Researcher: The target is the Asl3253 protein from Nostocaceae.

Target sequence: MLYIYGMGVRTCPCFLAQYKLILISMIKLDQFLKLVGIAPTGGQAKLMIMDGDVKVNGAVETRRGRKLVSSDRVTVAGQVFEVGDVISSSAND

Starting binder: SMEKEMEDILKLVIIRLEDDDEEYRNFVKKLFRDMASGLSLKELRMFAKVAKNMKKKVKKEKMSKKKRKKIIKAIEFILSNLEYLIKKNQ

Computed backbone of the complex, before any changes:
């Protein structure tokens, strides 16, 4: 994937941004819950998802392997996460 | 900053490597090879430095012994790929 949001040129840090976008597009819902610290393990993330505790774009998602994109919004534990914002802000670190 | 972008990439790669999936490990090798084709040797060394710093931070953080082992293993896998690419591009 060669498209880049924003600048799209190799003369600035945005060269690496294309790889961040690729990695974000490969993030599954269970991996995202681990990334933001909602679930400490993949097993716990799976259980939360299968139990119906997680919404994607306002709809309950029970598939742990749901692929996410940067425009997706994940709601869990009373918090709303925009996938693209989480990655841009260093994953809530 | 470029270091911040590198750290973000590493965090994303590490979370996936914790699952110890061979297909993802092969993807990571290809990813770093592709990135290396567009990075200078100086930038590759900076990438490795960022990964080493993250490893030092993880060794000092409070976490379970099992979680620490998984994260360190993931970082060492990343470092082995970066160091190989640095040597190939000297």

Modeller: Every structure here, and every verdict on whether binding rises, falls or holds, is computed rather than measured.

Researcher: The first trial combines L12A, D19Y and M35R. Binder L12 rests against target L23, I24, I27 and I87, while D19 forms a salt bridge with target K34 and M35 touches target Y19. What do these mutations do to affinity?

Modeller: They sharply reduce predicted affinity, so the starting binder remains the current lead. The variant cannot be placed reliably on the target. Losing a hydrophobic anchor and a charge pair could explain that, but no single mutation can be blamed.

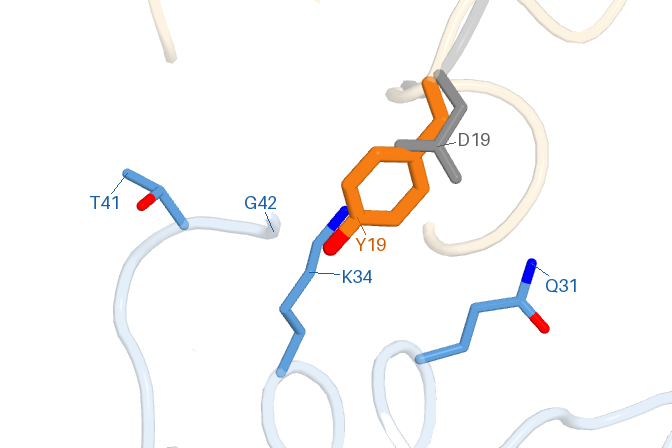
D19Y is overlaid on the earlier pose near target Q31, K34, T41 and G42, with the old side chain gray, the new one orange and target residues blue. The close-ups each come from a single predicted structure, whose polar contacts are dashed; the text counts only contacts that most of the models share.

Researcher: Binder I15 touches target K34 and L35, M35 meets target Y19, and L39 meets target F15. If I drop the combination I15E, M35V and L39F, am I missing a better binder?

Modeller: No, drop it; predicted binding declines steeply, and no dependable bound arrangement emerges. A charge at a hydrophobic position may contribute, though the effects are entangled.

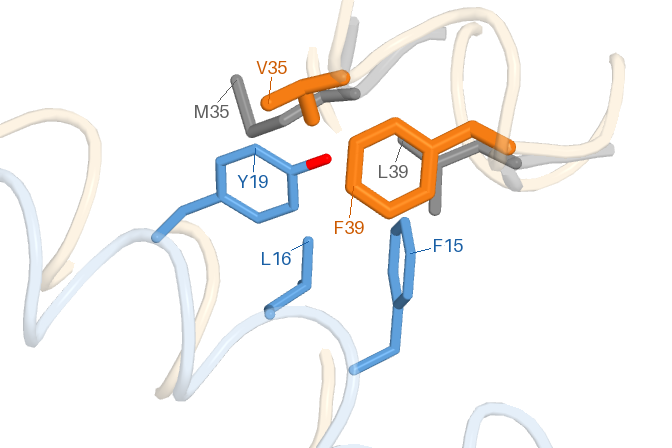
L39F and M35V are overlaid on the earlier pose beside target F15, L16 and Y19.

Researcher: I'm thinking about V13W in the binder's first helix, where valine touches target L23. Worth it?

Modeller: Probably not; binding is predicted to fall a long way. The binder's placement becomes uncertain, perhaps because tryptophan is too bulky for the space.

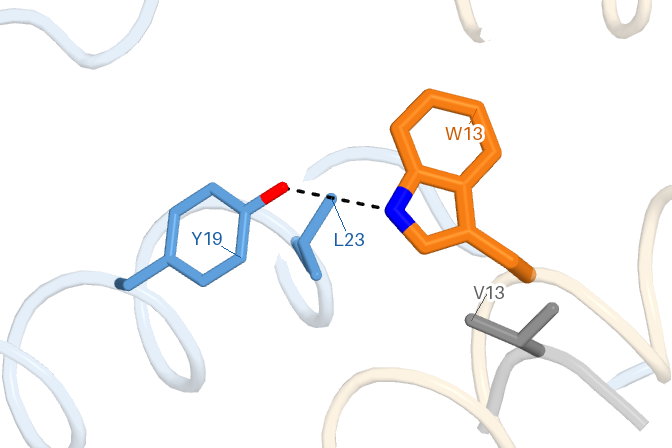
V13W is shown with target Y19 and L23.

Researcher: In the same helix, D8 lies against target K20 and forms a salt bridge with it. What does D8S do to affinity?

Modeller: It leaves predicted affinity about the same and is not kept. Serine still touches K20 and hydrogen bonds to the backbone of target I87, so this salt bridge appears replaceable.

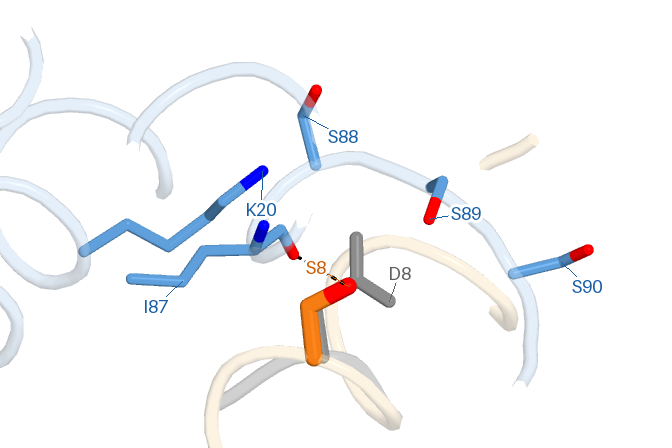
D8S is shown with target K20, I87 and S90.

Researcher: Binder R16, late in the first helix, hydrogen bonds to the backbone of target M26 and touches target Q31. Would skipping R16Y mean missing a better binder?

Modeller: Yes, keep it; it is predicted to bind far better and becomes the current lead. Tyrosine lies against target L23 and hydrogen bonds to its backbone. The binder shifts, bringing its I9 and V13 against target Y19. A ring that covers hydrophobic surface while still offering a hydrogen bond probably suits this patch.

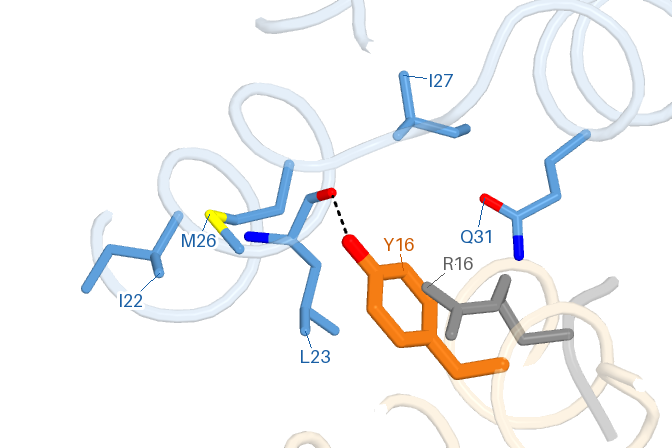
R16Y is shown with target L23, M26, I27 and Q31.

Researcher: Is Y16R with Y24L and F47L worth trying? Binder Y16 holds target L23. Y24, in the second helix, touches target M26, K28 and Q31 and bonds to the M26 backbone. F47, in the third, meets target C12, F15 and L16.

Modeller: Probably not; binding is predicted to fall. The binder moves, and arginine finds hydrogen bonds to target L23, M26 and Q31. However, binder L24 only grazes the target and L47 has no lasting contact. The new bonds apparently cannot make up for the combined losses.

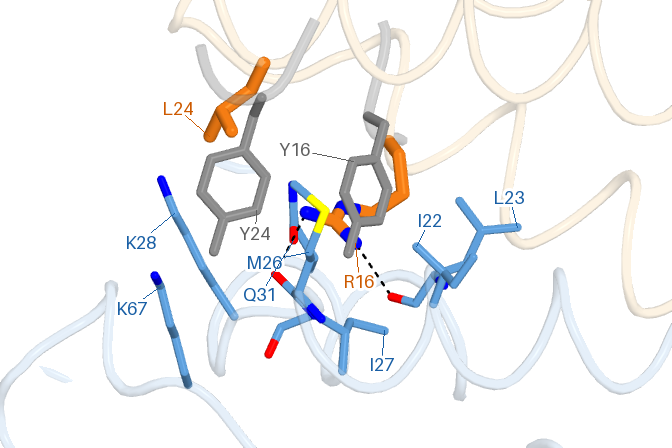
Y16R and Y24L are shown with target L23, M26, I27, K28 and Q31.

Researcher: In the current lead, I15 sits against target Q31 and L35. How does I15M affect affinity?

Modeller: It reduces predicted affinity, so isoleucine stays. Methionine keeps target Q31 but trades L35 for I27. A compact, branched side chain may fit better here than a long, flexible one.

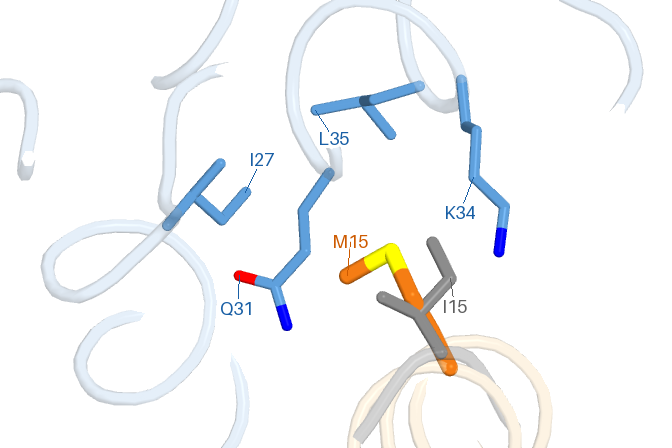
I15M is shown with target I27, Q31, K34 and L35.

Researcher: M35, in the binder's second helix, now touches target F15, Q18, Y19 and I22. Would I miss an improvement by dropping M35L?

Modeller: No, it is predicted to bind about the same, and methionine stays. Leucine retains all those neighbours except I22, which suggests either hydrophobic residue can serve.

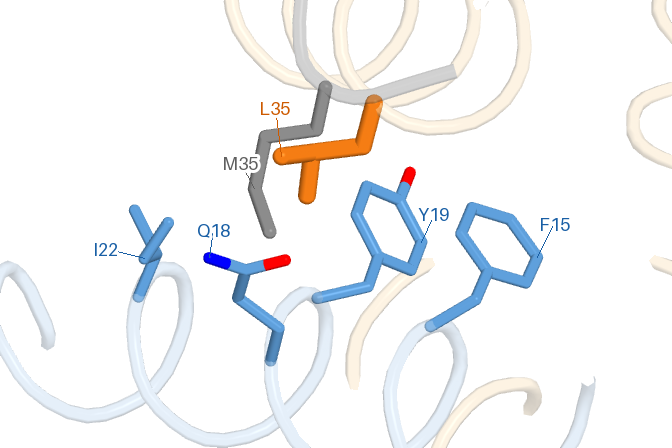
M35L is shown with target F15, Q18, Y19 and I22.

Researcher: I'm considering E5D, D8M and E83Y together. Binder E5 and D8 both form salt bridges with target K20, and E5 also touches target L16. E83, in the fourth helix, has no regular target contact. Worth it?

Modeller: Probably, yes. A gain in binding is predicted, and all three enter the current lead. Binder D5 keeps the salt bridge and lies against target L16 and K20, M8 touches target K20 and S90, and Y83 stays unengaged. One acid may satisfy the lysine's charge while methionine covers its hydrocarbon stem, but the trial isolates none of the mutations.

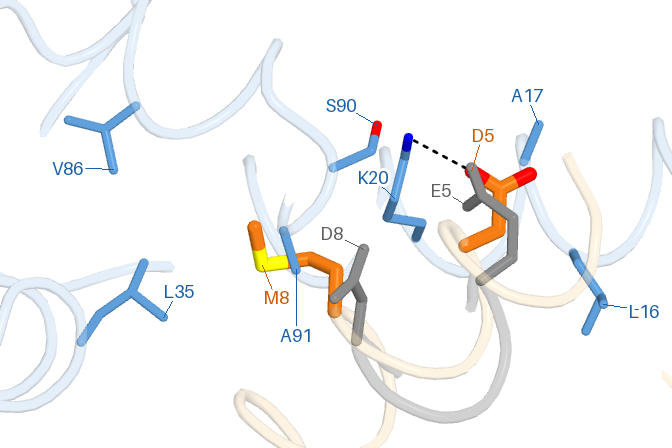
D8M and E5D are shown with target L16, A17, K20 and S90.

Researcher: Binder I15 now meets target Q31, K34 and L35. What does I15V do to affinity?

Modeller: It leaves computed affinity essentially alone and is not adopted. Valine reaches the same residues, so isoleucine's extra carbon seems to add little.

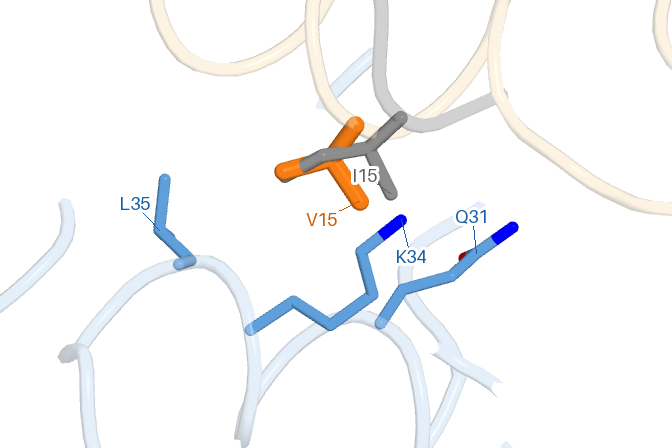
I15V is shown with target Q31, K34 and L35.

Researcher: Binder F47 rests on target C12, F15 and L16. Would leaving out F47T cost me a better binder?

Modeller: Yes, keep it; predicted binding improves, making this the current lead. Threonine still touches target F15 and L16 but gives up C12, while binder D5 gains target A17. A smaller residue may let the helices settle differently, though the contacts do not clearly explain the gain.

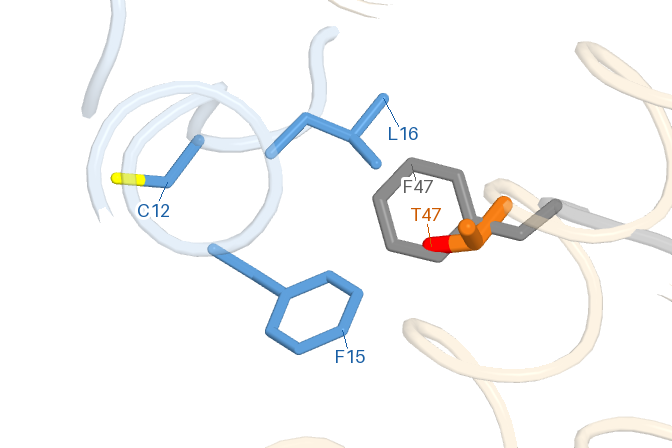
F47T is shown with target C12, F15 and L16.

Researcher: Binder Y24 lies against target M26, K28 and Q31, with a hydrogen bond to the M26 backbone. Is Y24M worthwhile?

Modeller: Probably not; binding is expected to weaken. Methionine merely brushes target M26 and Q31, and the hydrogen bond disappears. Tyrosine's ring and hydroxyl plausibly both matter.

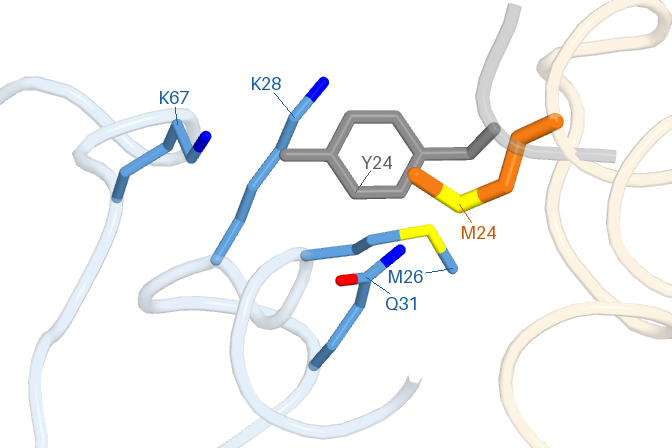
Y24M is shown with target M26, K28, Q31 and K67.

Researcher: Binder K4 grazes target A91 and N92, L12 sits against target L23, I24 and L35, and L39 touches target F15. What happens to affinity with K4A, L12A and L39Q?

Modeller: Predicted affinity drops greatly, so none is kept. The binder shifts, with A4 out of steady contact, A12 reaching only target L23, and Q39 still against target F15. Less hydrophobic coverage at position 12 and a polar group at 39 are both plausible causes.

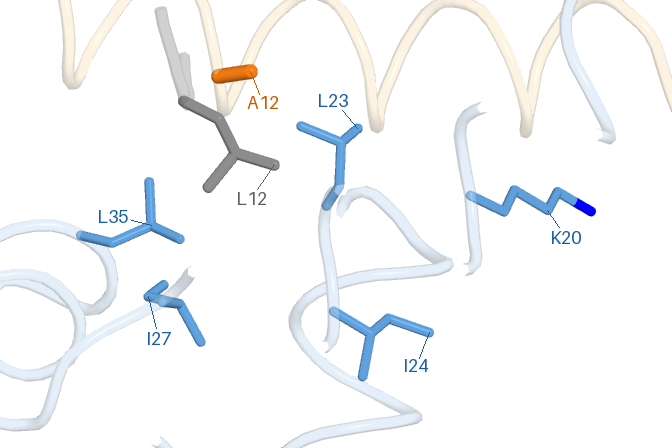
L12A is shown with target L23, I24, I27 and L35.

Researcher: D20, in the loop after the binder's first helix, forms salt bridges with target K46 and R64. If I drop D20F, do I miss a gain?

Modeller: No, drop it; modelled binding declines. Phenylalanine finds no stable contact, so it probably sacrifices the charge pairing for nothing in return.

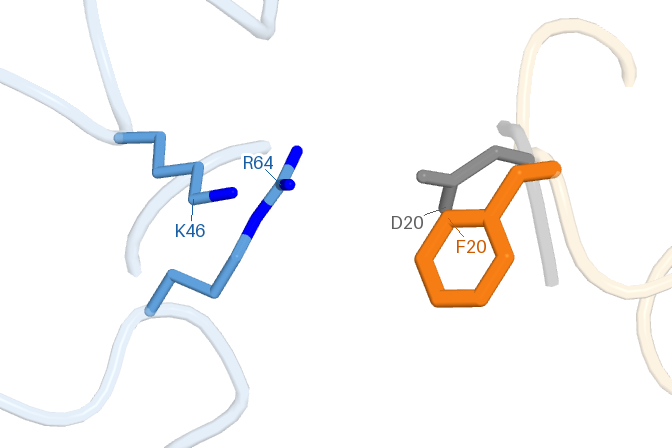
D20F is shown with target K46 and R64.

Researcher: I'm thinking about L39K, in the loop after the binder's second helix, where leucine meets target F15. Worth it?

Modeller: Probably not; a large loss of binding is predicted. Lysine lies against target F15 and Y19, and elsewhere binder D20 loses its salt bridge to target R64. Placing a charge in this hydrophobic patch is likely costly, even though contact persists.

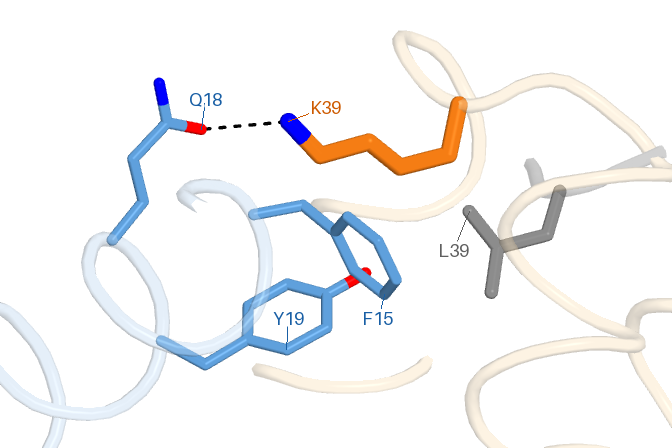
L39K is shown with target F15, Q18 and Y19.

Researcher: Binder L12 touches target L23, I24 and L35, F32 in the second helix meets target F15 and Y19, and K42 in the third has no consistent contact. What do L12W, F32Y and K42L do to affinity?

Modeller: They greatly reduce predicted affinity and are discarded. Tryptophan keeps target L23 and I24 but exchanges L35 for I27. Binder Y32 keeps the same neighbours, and L42 remains unengaged. Binder Y16 also loses its hydrogen bond to the target I27 backbone. Crowding by tryptophan is one possibility, but the other mutations may contribute.

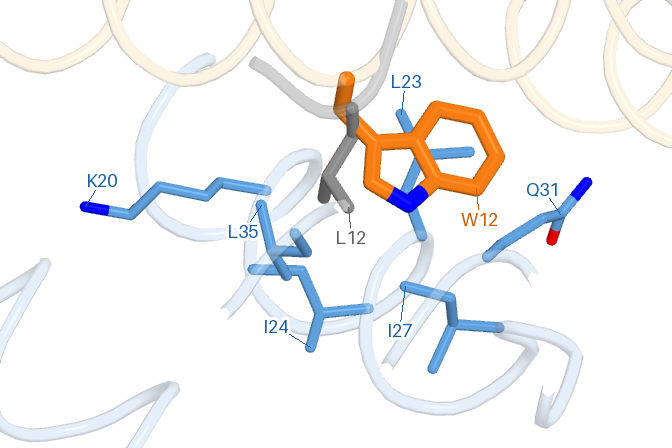
L12W is shown with target L23, I24, I27 and L35.

Researcher: M2, at the start of the binder's first helix, rests on target L16. Would dropping M2S mean missing a better binder?

Modeller: No, drop it; computed binding declines. Serine hardly reaches L16, and binder D5 loses touch with target L16 and A17. Methionine may help hold this end of the helix down.

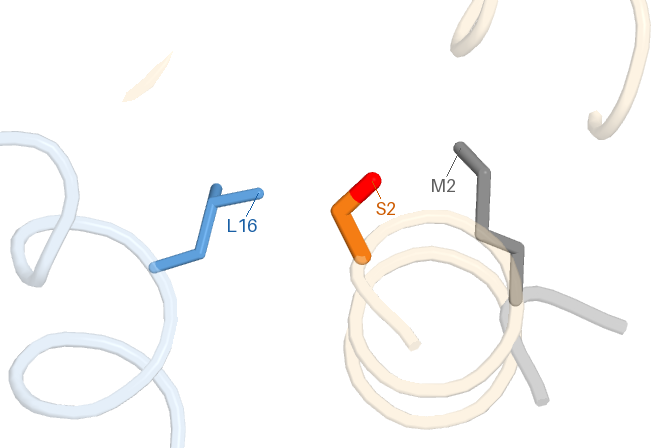
M2S is shown beside target L16, with the old binder overlaid on the new pose.

Researcher: Are D5E, Y16R and E18Q worth trying together? Binder D5 touches target L16 and A17 and pairs with target K20. Y16 covers target L23, M26, I27 and Q31, bonding to the L23 and I27 backbones. Binder E18 forms a salt bridge with target K34.

Modeller: Probably not; binding is predicted to fall sharply. The binder shifts, and although E5 keeps its salt bridge, R16 lacks the bond to target I27 and Q18 has no lasting contact. Losing tyrosine probably matters, given its earlier effect alone, but the lost charge pair may count too.

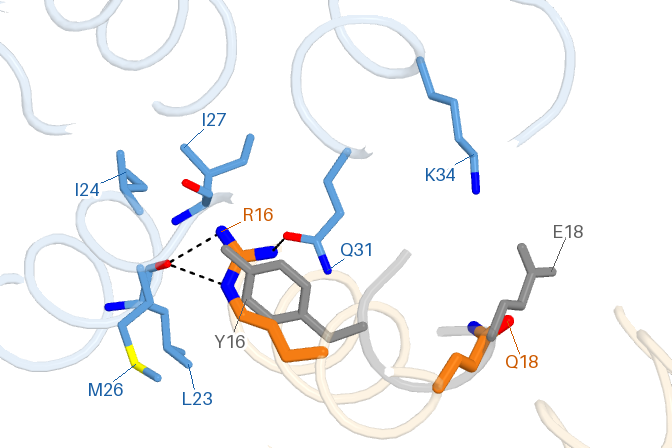
Y16R and E18Q are shown with target L23, M26, I27, Q31 and K34.

Researcher: Binder I15 still touches target Q31, K34 and L35. With T47 in the current lead, what does I15V do to affinity?

Modeller: Predicted affinity again stays about level, and isoleucine remains. Valine preserves those contacts, probably because it has the same branched shape near the backbone.

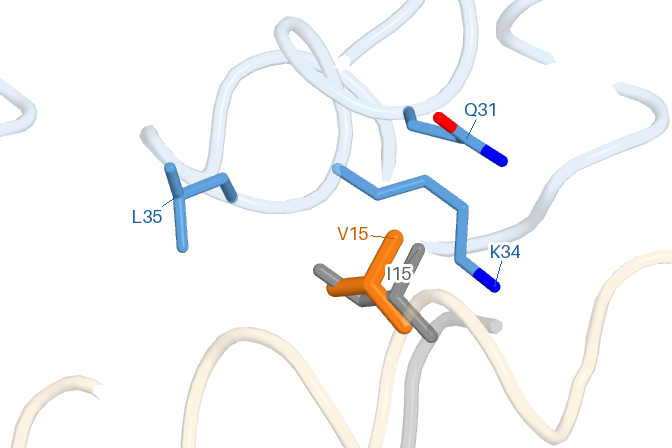
I15V is shown with target Q31, K34 and L35.

Researcher: Which design is best overall?

Modeller: The one carrying E5D, D8M, R16Y, F47T and E83Y. It is predicted to bind far better than the starting binder, and its interface is modelled with confidence.

Final binder: SMEKDMEMILKLVIIYLEDDDEEYRNFVKKLFRDMASGLSLKELRMTAKVAKNMKKKVKKEKMSKKKRKKIIKAIEFILSNLYYLIKKNQ

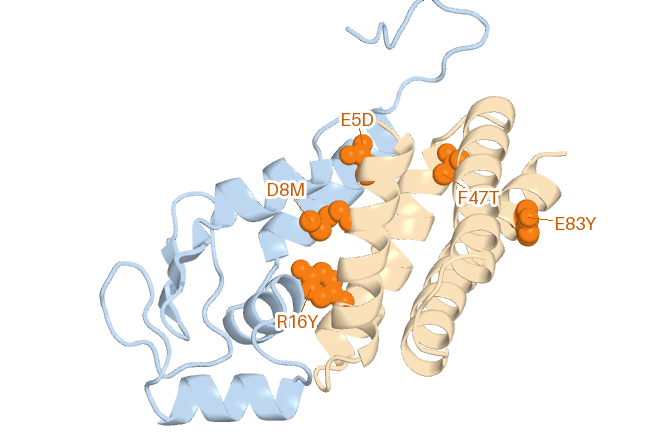
The final complex shows the target in pale blue and the binder in pale orange, with side chains that differ from the start as orange spheres.

Researcher: What does this target want from a binder?

Modeller: The predictions favor a closely fitted hydrophobic face, mainly from the first two helices. Binder M2, M6 and I9 cover target L16, while L12 covers target L23, I24 and L35. Binder L31, F32, M35 and L39 gather around target F15 and Y19. Isoleucine or valine suits binder position 15, methionine or leucine suits 35, and threonine is preferred to phenylalanine at 47.

They also favor tyrosines at binder positions 16 and 24, each combining ring contact with hydrogen bonding to the target backbone. Y16 brings the largest predicted gain. Acidic binder residues meet the target's positive charges: D5 pairs with target K20, E18 with target K34, and D20 with target K46 and R64. Position 8 does not appear to need an acid.

On the binder, the predictions argue against tryptophan at 13, methionine at 15, lysine at 39 and serine at 2, and against giving up D20 or either interface tyrosine. Keeping leucine at 12 also looks prudent, although its smaller and larger replacements appear only alongside other mutations.